Mutating a nanobody against an insect WIF domain-containing protein

The target was a WIF domain-containing protein from Neoptera, possibly a single domain of it, and the binder was a nanobody of 116 residues. All structures and binding outcomes here were computed, and none was measured.

Target sequence: MQCIGVAYVNFTWKSGVKKYYYHFDRLQSFDENILESPVISIKTKGRVPRRPKVFSVLLPCSGNSSGIAMFSIGLLLETRKGRALPGTPLRLRLRKECAQRGECF

Starting design: EVQLVESGGGLVQAGGSLGLSCSASGLSVSDGNNGWYRQAPGKQREFVARINTVGSITYADTVKGRFTISRDNAKNTVYLQMNSLKPEDTAVYYCSSRDKSGNRYWGQGTLVTVSS

Predicted starting complex, target first:
Amino acid sequence: MQCIGVAYVNFTWKSGVKKYYYHFDRLQSFDENILESPVISIKTKGRVPRRPKVFSVLLPCSGNSSGIAMFSIGLLLETRKGRALPGTPLRLRLRKECAQRGECF
Amino acid sequence: EVQLVESGGGLVQAGGSLGLSCSASGLSVSDGNNGWYRQAPGKQREFVARINTVGSITYADTVKGRFTISRDNAKNTVYLQMNSLKPEDTAVYYCSSRDKSGNRYWGQGTLVTVSS
Repeated sequence: MQCIGVAYVNFTWKSGVKKYYYHFDRLQSFDENILESPVISIKTKGRVPRRPKVFSVLLPCSGNSSGIAMFSIGLLLETRKGRALPGTPLRLRLRKECAQRGECF
Repeated sequence: EVQLVESGGGLVQAGGSLGLSCSASGLSVSDGNNGWYRQAPGKQREFVARINTVGSITYADTVKGRFTISRDNAKNTVYLQMNSLKPEDTAVYYCSSRDKSGNRYWGQGTLVTVSS
């Protein structure tokens, strides 16, 4: 396999019986020469599904430089009345290593 | 079939301005990362600007304050306004799109030449 597709991470989530709304408010790479901004497979805001559903976060290497880039994803969860749930905004700060020419296309 | 078509390149004097456009077909510019890259003769391609799915914008340090990326979802077009141009901005400029499936697309490039 000469070319490799974009890496991604799957997440499973559900609200259960309560109605919760989500808003991704941060999709950021700290080095665009290594890693593009993360791309979310679903709309950046909406309602959290009642039953378990999967969504993906794509981590696309830019193809310009190799190395390790930090990235950040921010997720706000709210009730129907717009009150933020405790522990939000959730902030994920992670690292992604990109090899030189690690992504084709 | 996805196509990205750049336009707006040309010859401009140092200190001048130039606007680039990238018209997309076969994808929606609102659904992925859209960016501009450039490649000067004899150099590696380098990042210039990106607008992402949440509307956040990032610039290379070398163009920050002089260049502005924007997106018109109704026209399915991404723009790069280049002001205060310098000879070192001379390059072929490429637009790029990354869709939600991870596929990356490039335009054909448009030449920008900045004379002193």

Numbering runs sequentially along each chain rather than by an antibody scheme, and residues belong to the binder unless labelled as the target's.

The starting design sat with its arginines against an acidic target loop. R50 in CDR2 and R98 and R104 in CDR3 formed salt bridges with target E36, to which N33 in CDR1 also hydrogen-bonded. Target E32 paired with R50 and lay against F47 and T58. Nearby, N52 hydrogen-bonded to the backbone of target L27, V54 rested on target L27 and T44, and K100 lay along target V39 and S41. Each mutant was built on the incumbent, the best design so far, and compared with it.

1. N34D+T53Q came out ahead in the prediction and became the incumbent. In CDR2, T53 had only grazed the target, whereas the longer glutamine reached target L27 and V39 and hydrogen-bonded to the backbone of target I40. Position 34 in CDR1 made no steady contact before or after. The contacts pointed to Q53, although this mutant did not separate the mutations.

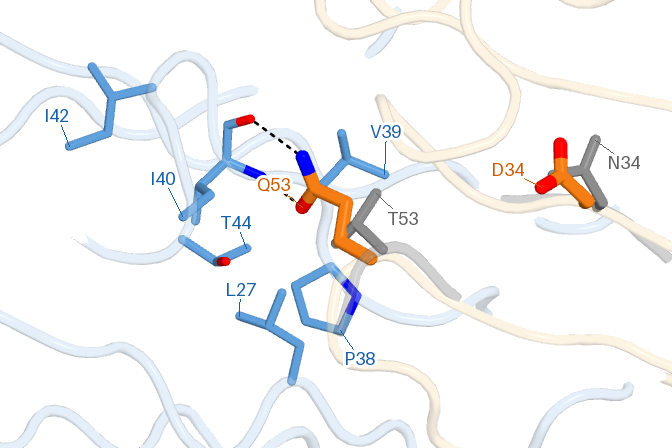
T53Q and N34D near target L27, V39 and I40, with old side chains gray, new ones orange and target residues blue. Only one of the repeated predictions is pictured each time, with dashes for its possible hydrogen bonds; some don't hold up in repeat predictions, and the text doesn't count them.

2. N52W was predicted to be severely damaging. The small CDR2 asparagine had hydrogen-bonded to target S37 and the backbone of target L27. Tryptophan touched more surface, including target P38, I40 and I73, and found a new backbone hydrogen bond, but gave up the original ones. N33 and R50 also lost their bonds to target E36, suggesting that the bulky ring disturbed a closely fitted polar network.

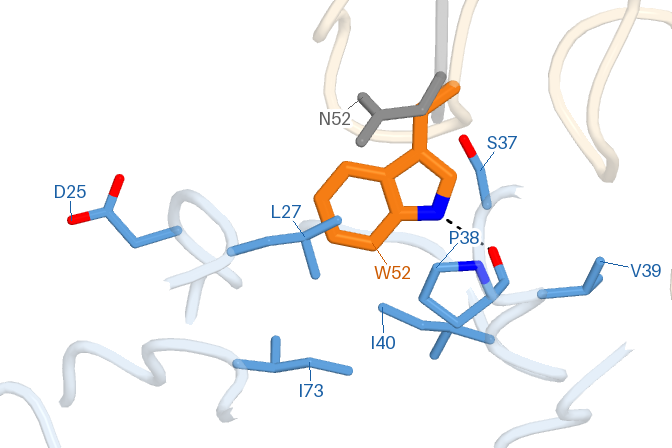
N52W among target L27, S37, P38, I40 and I73.

3. With Q53S+K100D, predicted affinity was much lower. Serine lost the glutamine's packing and its hydrogen bond to target I40. In CDR3, aspartate gave up the lysine's contact with target S41 and only skimmed target V39 and I40. Shorter reach at 53, a negative charge beside nonpolar residues, or both could have been responsible.

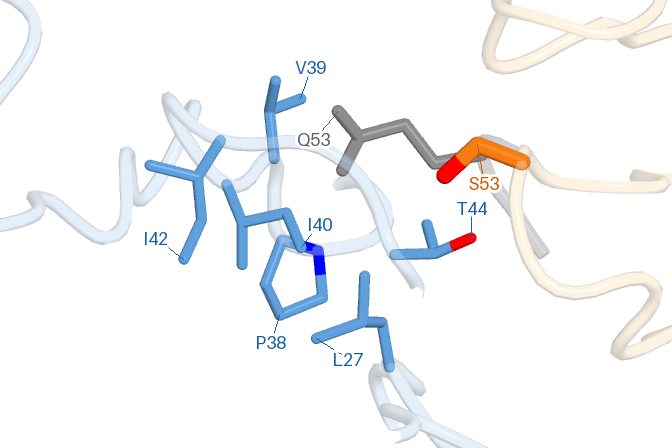
Q53S beside target L27, V39, I40 and T44.

4. Q53T+R98Y fell far behind in the prediction. Threonine lost the hold on target V39 and I40. Tyrosine at 98 stayed against target E36 and P60, but replaced the salt bridge with a hydrogen bond and no longer bonded to the backbone of target C61. With CDR2 and CDR3 both altered, the cost could not be assigned to either alone.

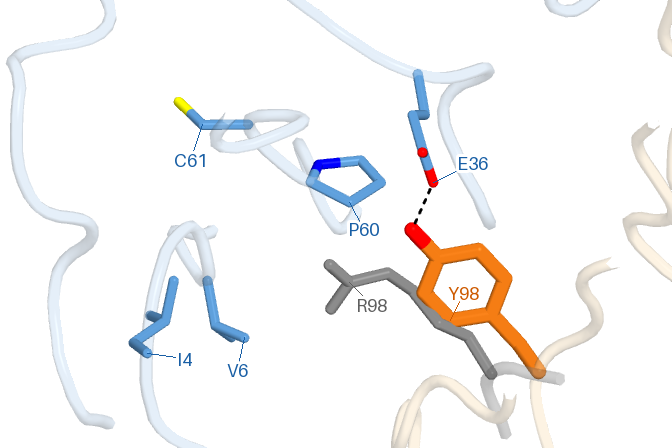
R98Y next to target E36, P60 and C61.

5. V54G+R104S was computed to be strongly unfavorable. V54 had covered target L27 and T44, while R104 had bonded to target E36 and the backbone of target S62. The mutant could not be placed reliably on the target, so its contacts were unknown. Glycine removes a side chain and loosens the backbone, which may have unsettled CDR2, but its effect was not isolated.

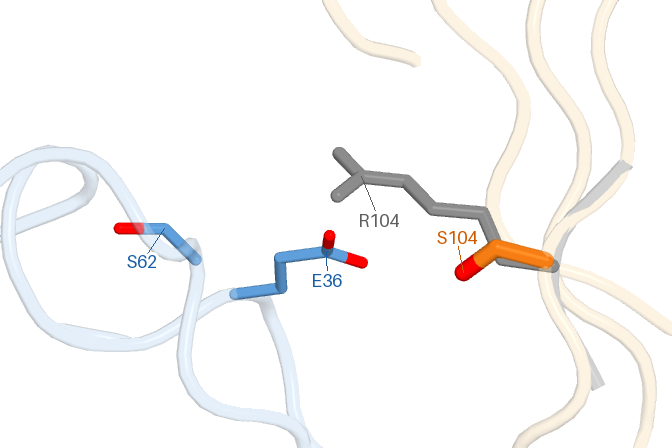
R104S laid onto the earlier design's pose, near target E36 and S62.

6. Predicted affinity increased with V54L+K100A, and both mutations were carried forward. Leucine kept the valine's contacts and extended to target F24, D25 and R26, plausibly filling the surface along that strand better. Alanine still touched target S41, so that contact did not need a long, charged side chain. Elsewhere, D31 gained a salt bridge with target K43, while R50 lost its bridge to target E36. Either mutation could have contributed to the gain.

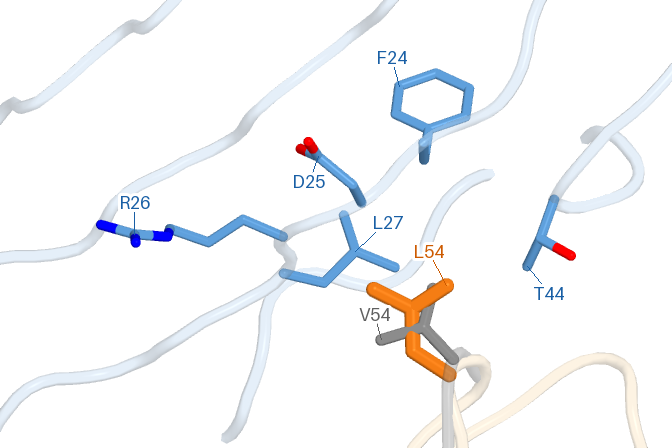
V54L against target F24, D25, R26, L27 and T44.

7. S30Y+R104H left predicted affinity about the same, and the incumbent stayed. S30 in CDR1 had been at the fringe of target K43, and tyrosine found no steady partner. Histidine lost the salt bridge from 104 to target E36. New framework contacts, including Y37 and R45 with target N64, may have compensated, or the bridge may have been worth little.

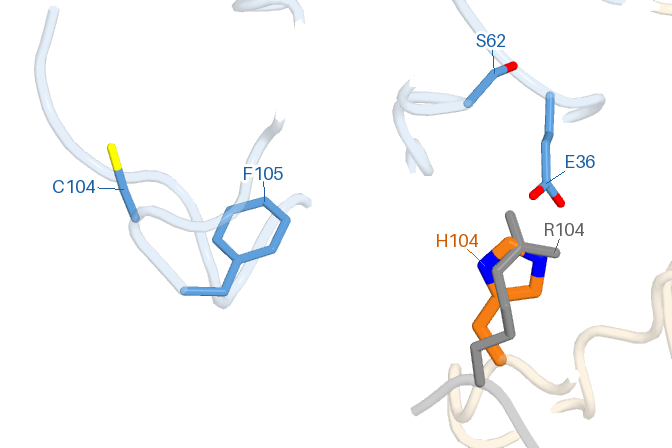
R104H near target E36 and S62.

8. R104D was predicted to be tolerated, with no gain to carry forward. Aspartate reversed the charge, removed the salt bridge to target E36 and made no lasting contact of its own. As a lone mutation, it suggested that this bridge was dispensable. Surface ion pairs often contribute little, because water solvates the separated charges well.

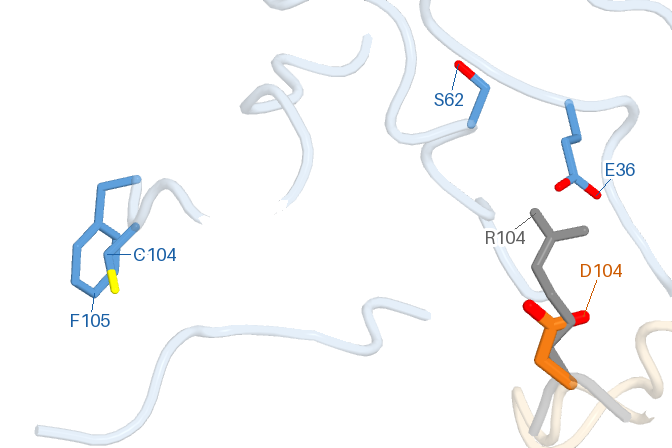
R104D with target E36, S62, C104 and F105.

9. Q53T came out behind in the prediction. Restoring the starting threonine removed the hydrogen bond to the backbone of target I40 and the close contact with target L27 and V39. This isolated the value of Q53, probably a matter of reach: glutamine can lay its methylenes against nonpolar neighbors while its amide meets the target backbone.

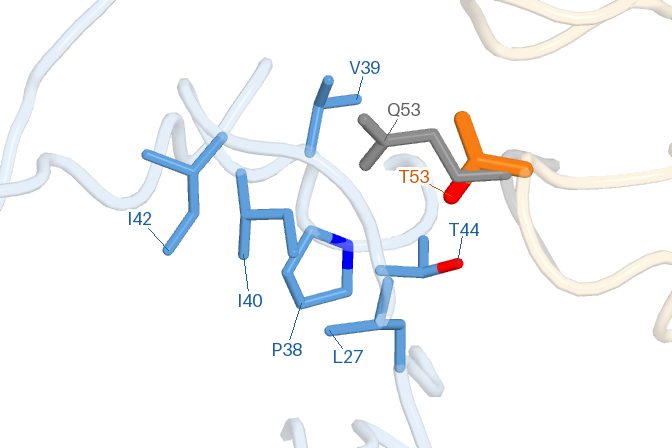
Q53T beside target L27, V39, I40 and T44.

10. For R50K+N52T, predicted affinity decreased. Lysine preserved the salt bridge with target E32 and hydrogen-bonded to target S37, but no longer lay against target E36. Threonine at 52 lost the asparagine's hydrogen bonds to target L27 and S37. As with tryptophan, that fitted a need for asparagine's particular geometry, though R50K may have shared the cost.

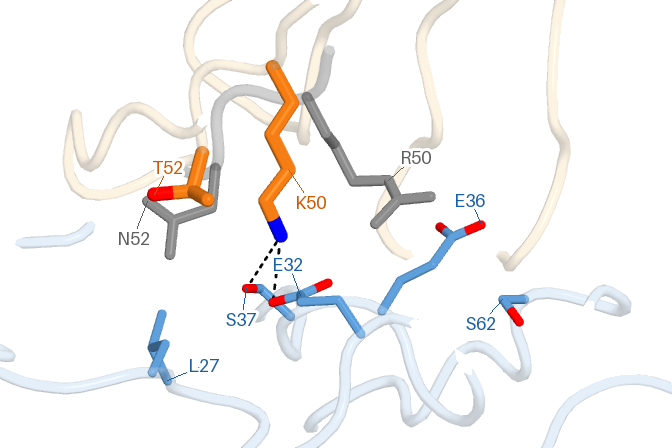
R50K and N52T facing target L27, E32, E36 and S37.

11. D99N+R104L was computed to be neutral and was not kept. Position 99 in CDR3 only brushed target V39 and L58, whether as an acid or an amide. Leucine at 104 had no stable contact, so once again the salt bridge to target E36 disappeared without an evident penalty.

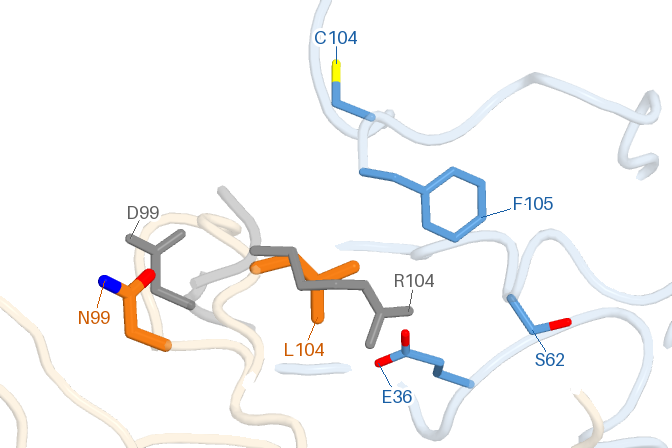
R104L and D99N, shown with target E36 and S62.

12. R98L was predicted to be advantageous and gave a new incumbent. Arginine had formed salt bridges with target E36 and E103 and a hydrogen bond to the backbone of target C61. Leucine surrendered these but stayed against target L58 and P60, and R50 recovered its bridge to target E36. A likely reading is that leucine covered this nonpolar patch without the cost of partly burying a charge.

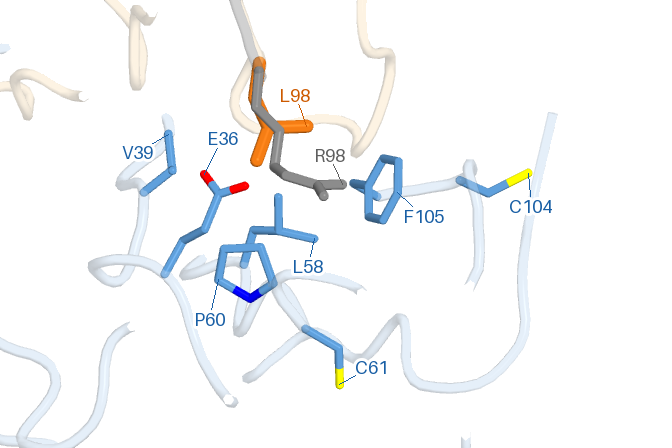
R98L beside target E36, L58, P60 and C61.

13. S101T made no appreciable difference to predicted affinity, so serine remained. Neither side chain at this CDR3 position engaged the target steadily, and the added methyl group presumably had nothing to rest against.

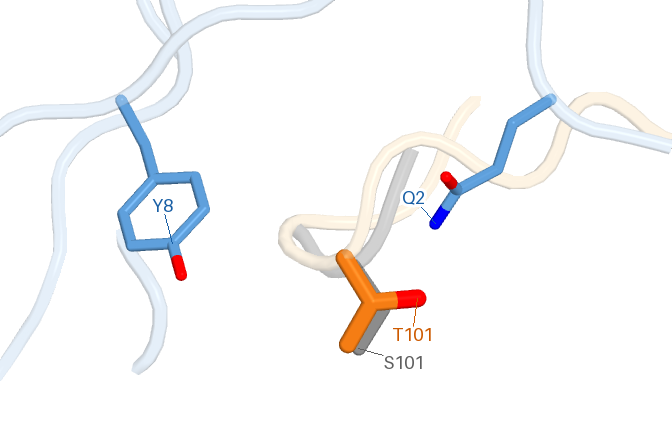
S101T, shown with target Q2 and Y8.

14. Predicted affinity was far lower for D31V+L98K. D31 in CDR1 had paired with target K43, and L98 had covered target L58 and P60. No dependable binding arrangement emerged for the mutant. Lysine may have suited the nonpolar patch poorly, but arginine had been accommodated there, so charge alone was an incomplete explanation, and D31V could also have mattered.

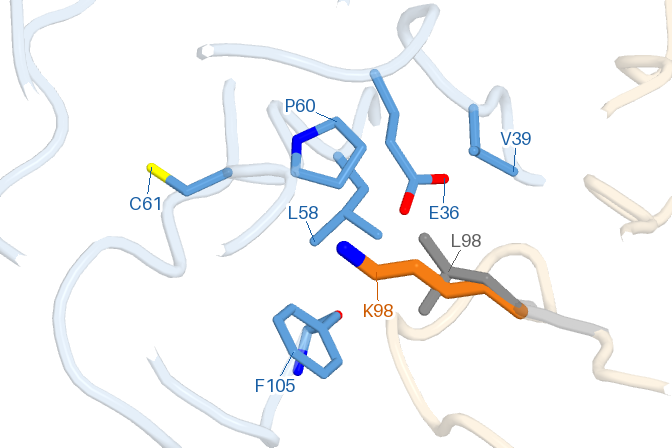
L98K laid onto the earlier design's pose, near target E36, L58 and P60.

15. G102E+R104K was computed to be unfavorable. In CDR3, glutamate reached target Y8 and L58, where glycine had made little contact. Lysine kept the bridge to target E36 and added hydrogen bonds to the backbone of target C3, C61 and S62. However, the binder shifted, and D31, N33 and N52 lost their bonds to target K43, E36 and S37, respectively. The new contacts apparently did not repay those losses.

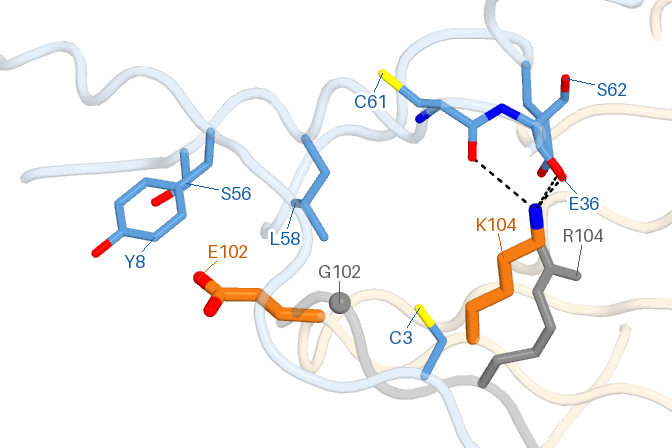
R104K and G102E among target C3, Y8, E36, L58, C61 and S62.

16. T58S+A100P came out level with the incumbent in the prediction and was not adopted. Serine in CDR2 stayed against target E32 and added a hydrogen bond to it. Proline kept the alanine's contact with target S41 but not with target V39, and L98 slipped off target L58. Small gains and losses may have cancelled.

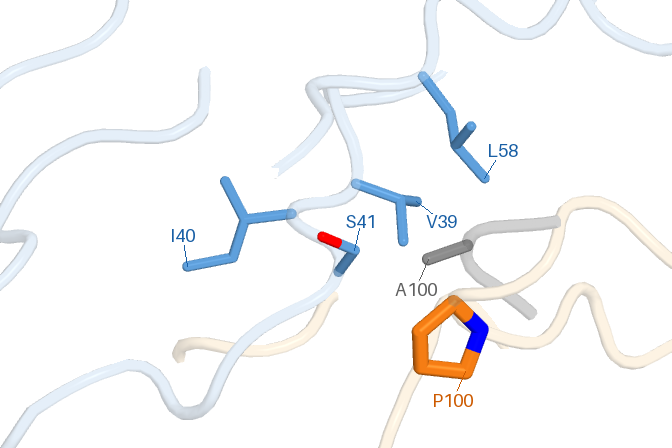
A100P near target V39, I40, S41 and L58.

17. S28T+D31T was predicted to be tolerated but did not displace the incumbent. Position 28 in CDR1 had no steady partner in either form. Threonine at 31 lost the salt bridge with target K43 and only grazed target V39 and I40, suggesting that this ion pair was also dispensable.

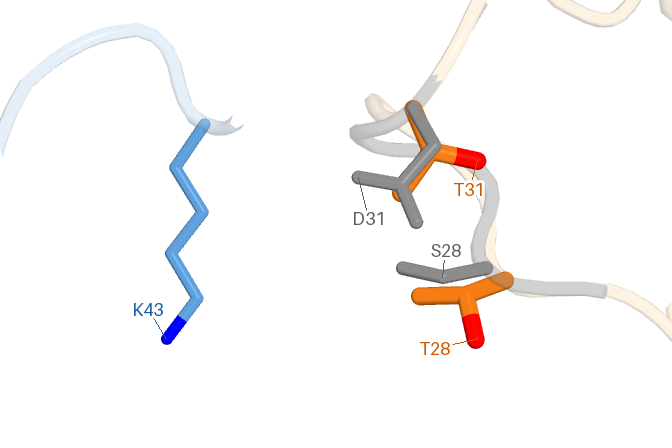
D31T and S28T, shown with target K43.

The best design overall was mutant 12, carrying N34D+T53Q+V54L+R98L+K100A. Its predicted affinity was far higher than that of the starting design, and its interface was modelled with confidence.

Final design: EVQLVESGGGLVQAGGSLGLSCSASGLSVSDGNDGWYRQAPGKQREFVARINQLGSITYADTVKGRFTISRDNAKNTVYLQMNSLKPEDTAVYYCSSLDASGNRYWGQGTLVTVSS

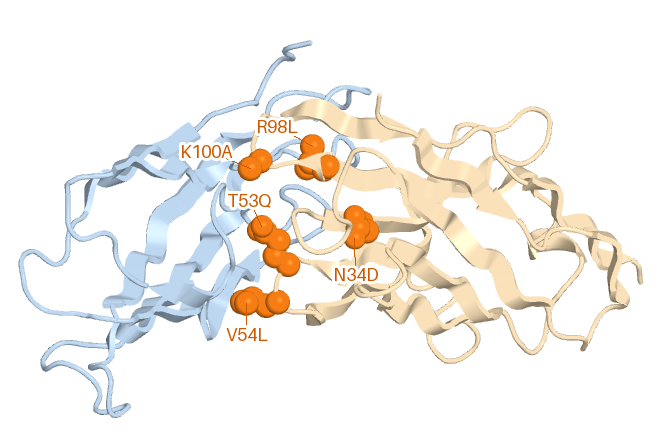
The whole final complex, with the target pale blue, the binder pale orange and side chains that differ from the start as orange spheres.

Against this target, the predictions favored a closely fitted CDR2 supported by nonpolar contact from CDR3. The clearest evidence, from single mutations, was for a compact asparagine at 52 bonding to target L27 and S37, a glutamine at 53 long enough to reach the backbone of target I40, and a leucine at 98 over target L58 and P60. Leucine at 54, along target F24 to L27, and a small alanine at 100 were favored as a pair. N33 and R50 supplied polar and positive partners for the target's acidic loop, though neither was tested alone.

The predictions disfavored a bulky ring at 52, a short side chain at 53, and extra CDR3 contacts that came with a shifted binder. Glycine at 54, lysine or tyrosine at 98 and aspartate at 100 also looked risky, though each appeared only in a double mutant. Positions 28, 30, 58, 99 and 101 accepted the changes tried, and the salt bridges from 31 and 104 could be lost without a clear predicted cost. Overall, the predictions favored side chains of suitable length and shape over an accumulation of charge pairs.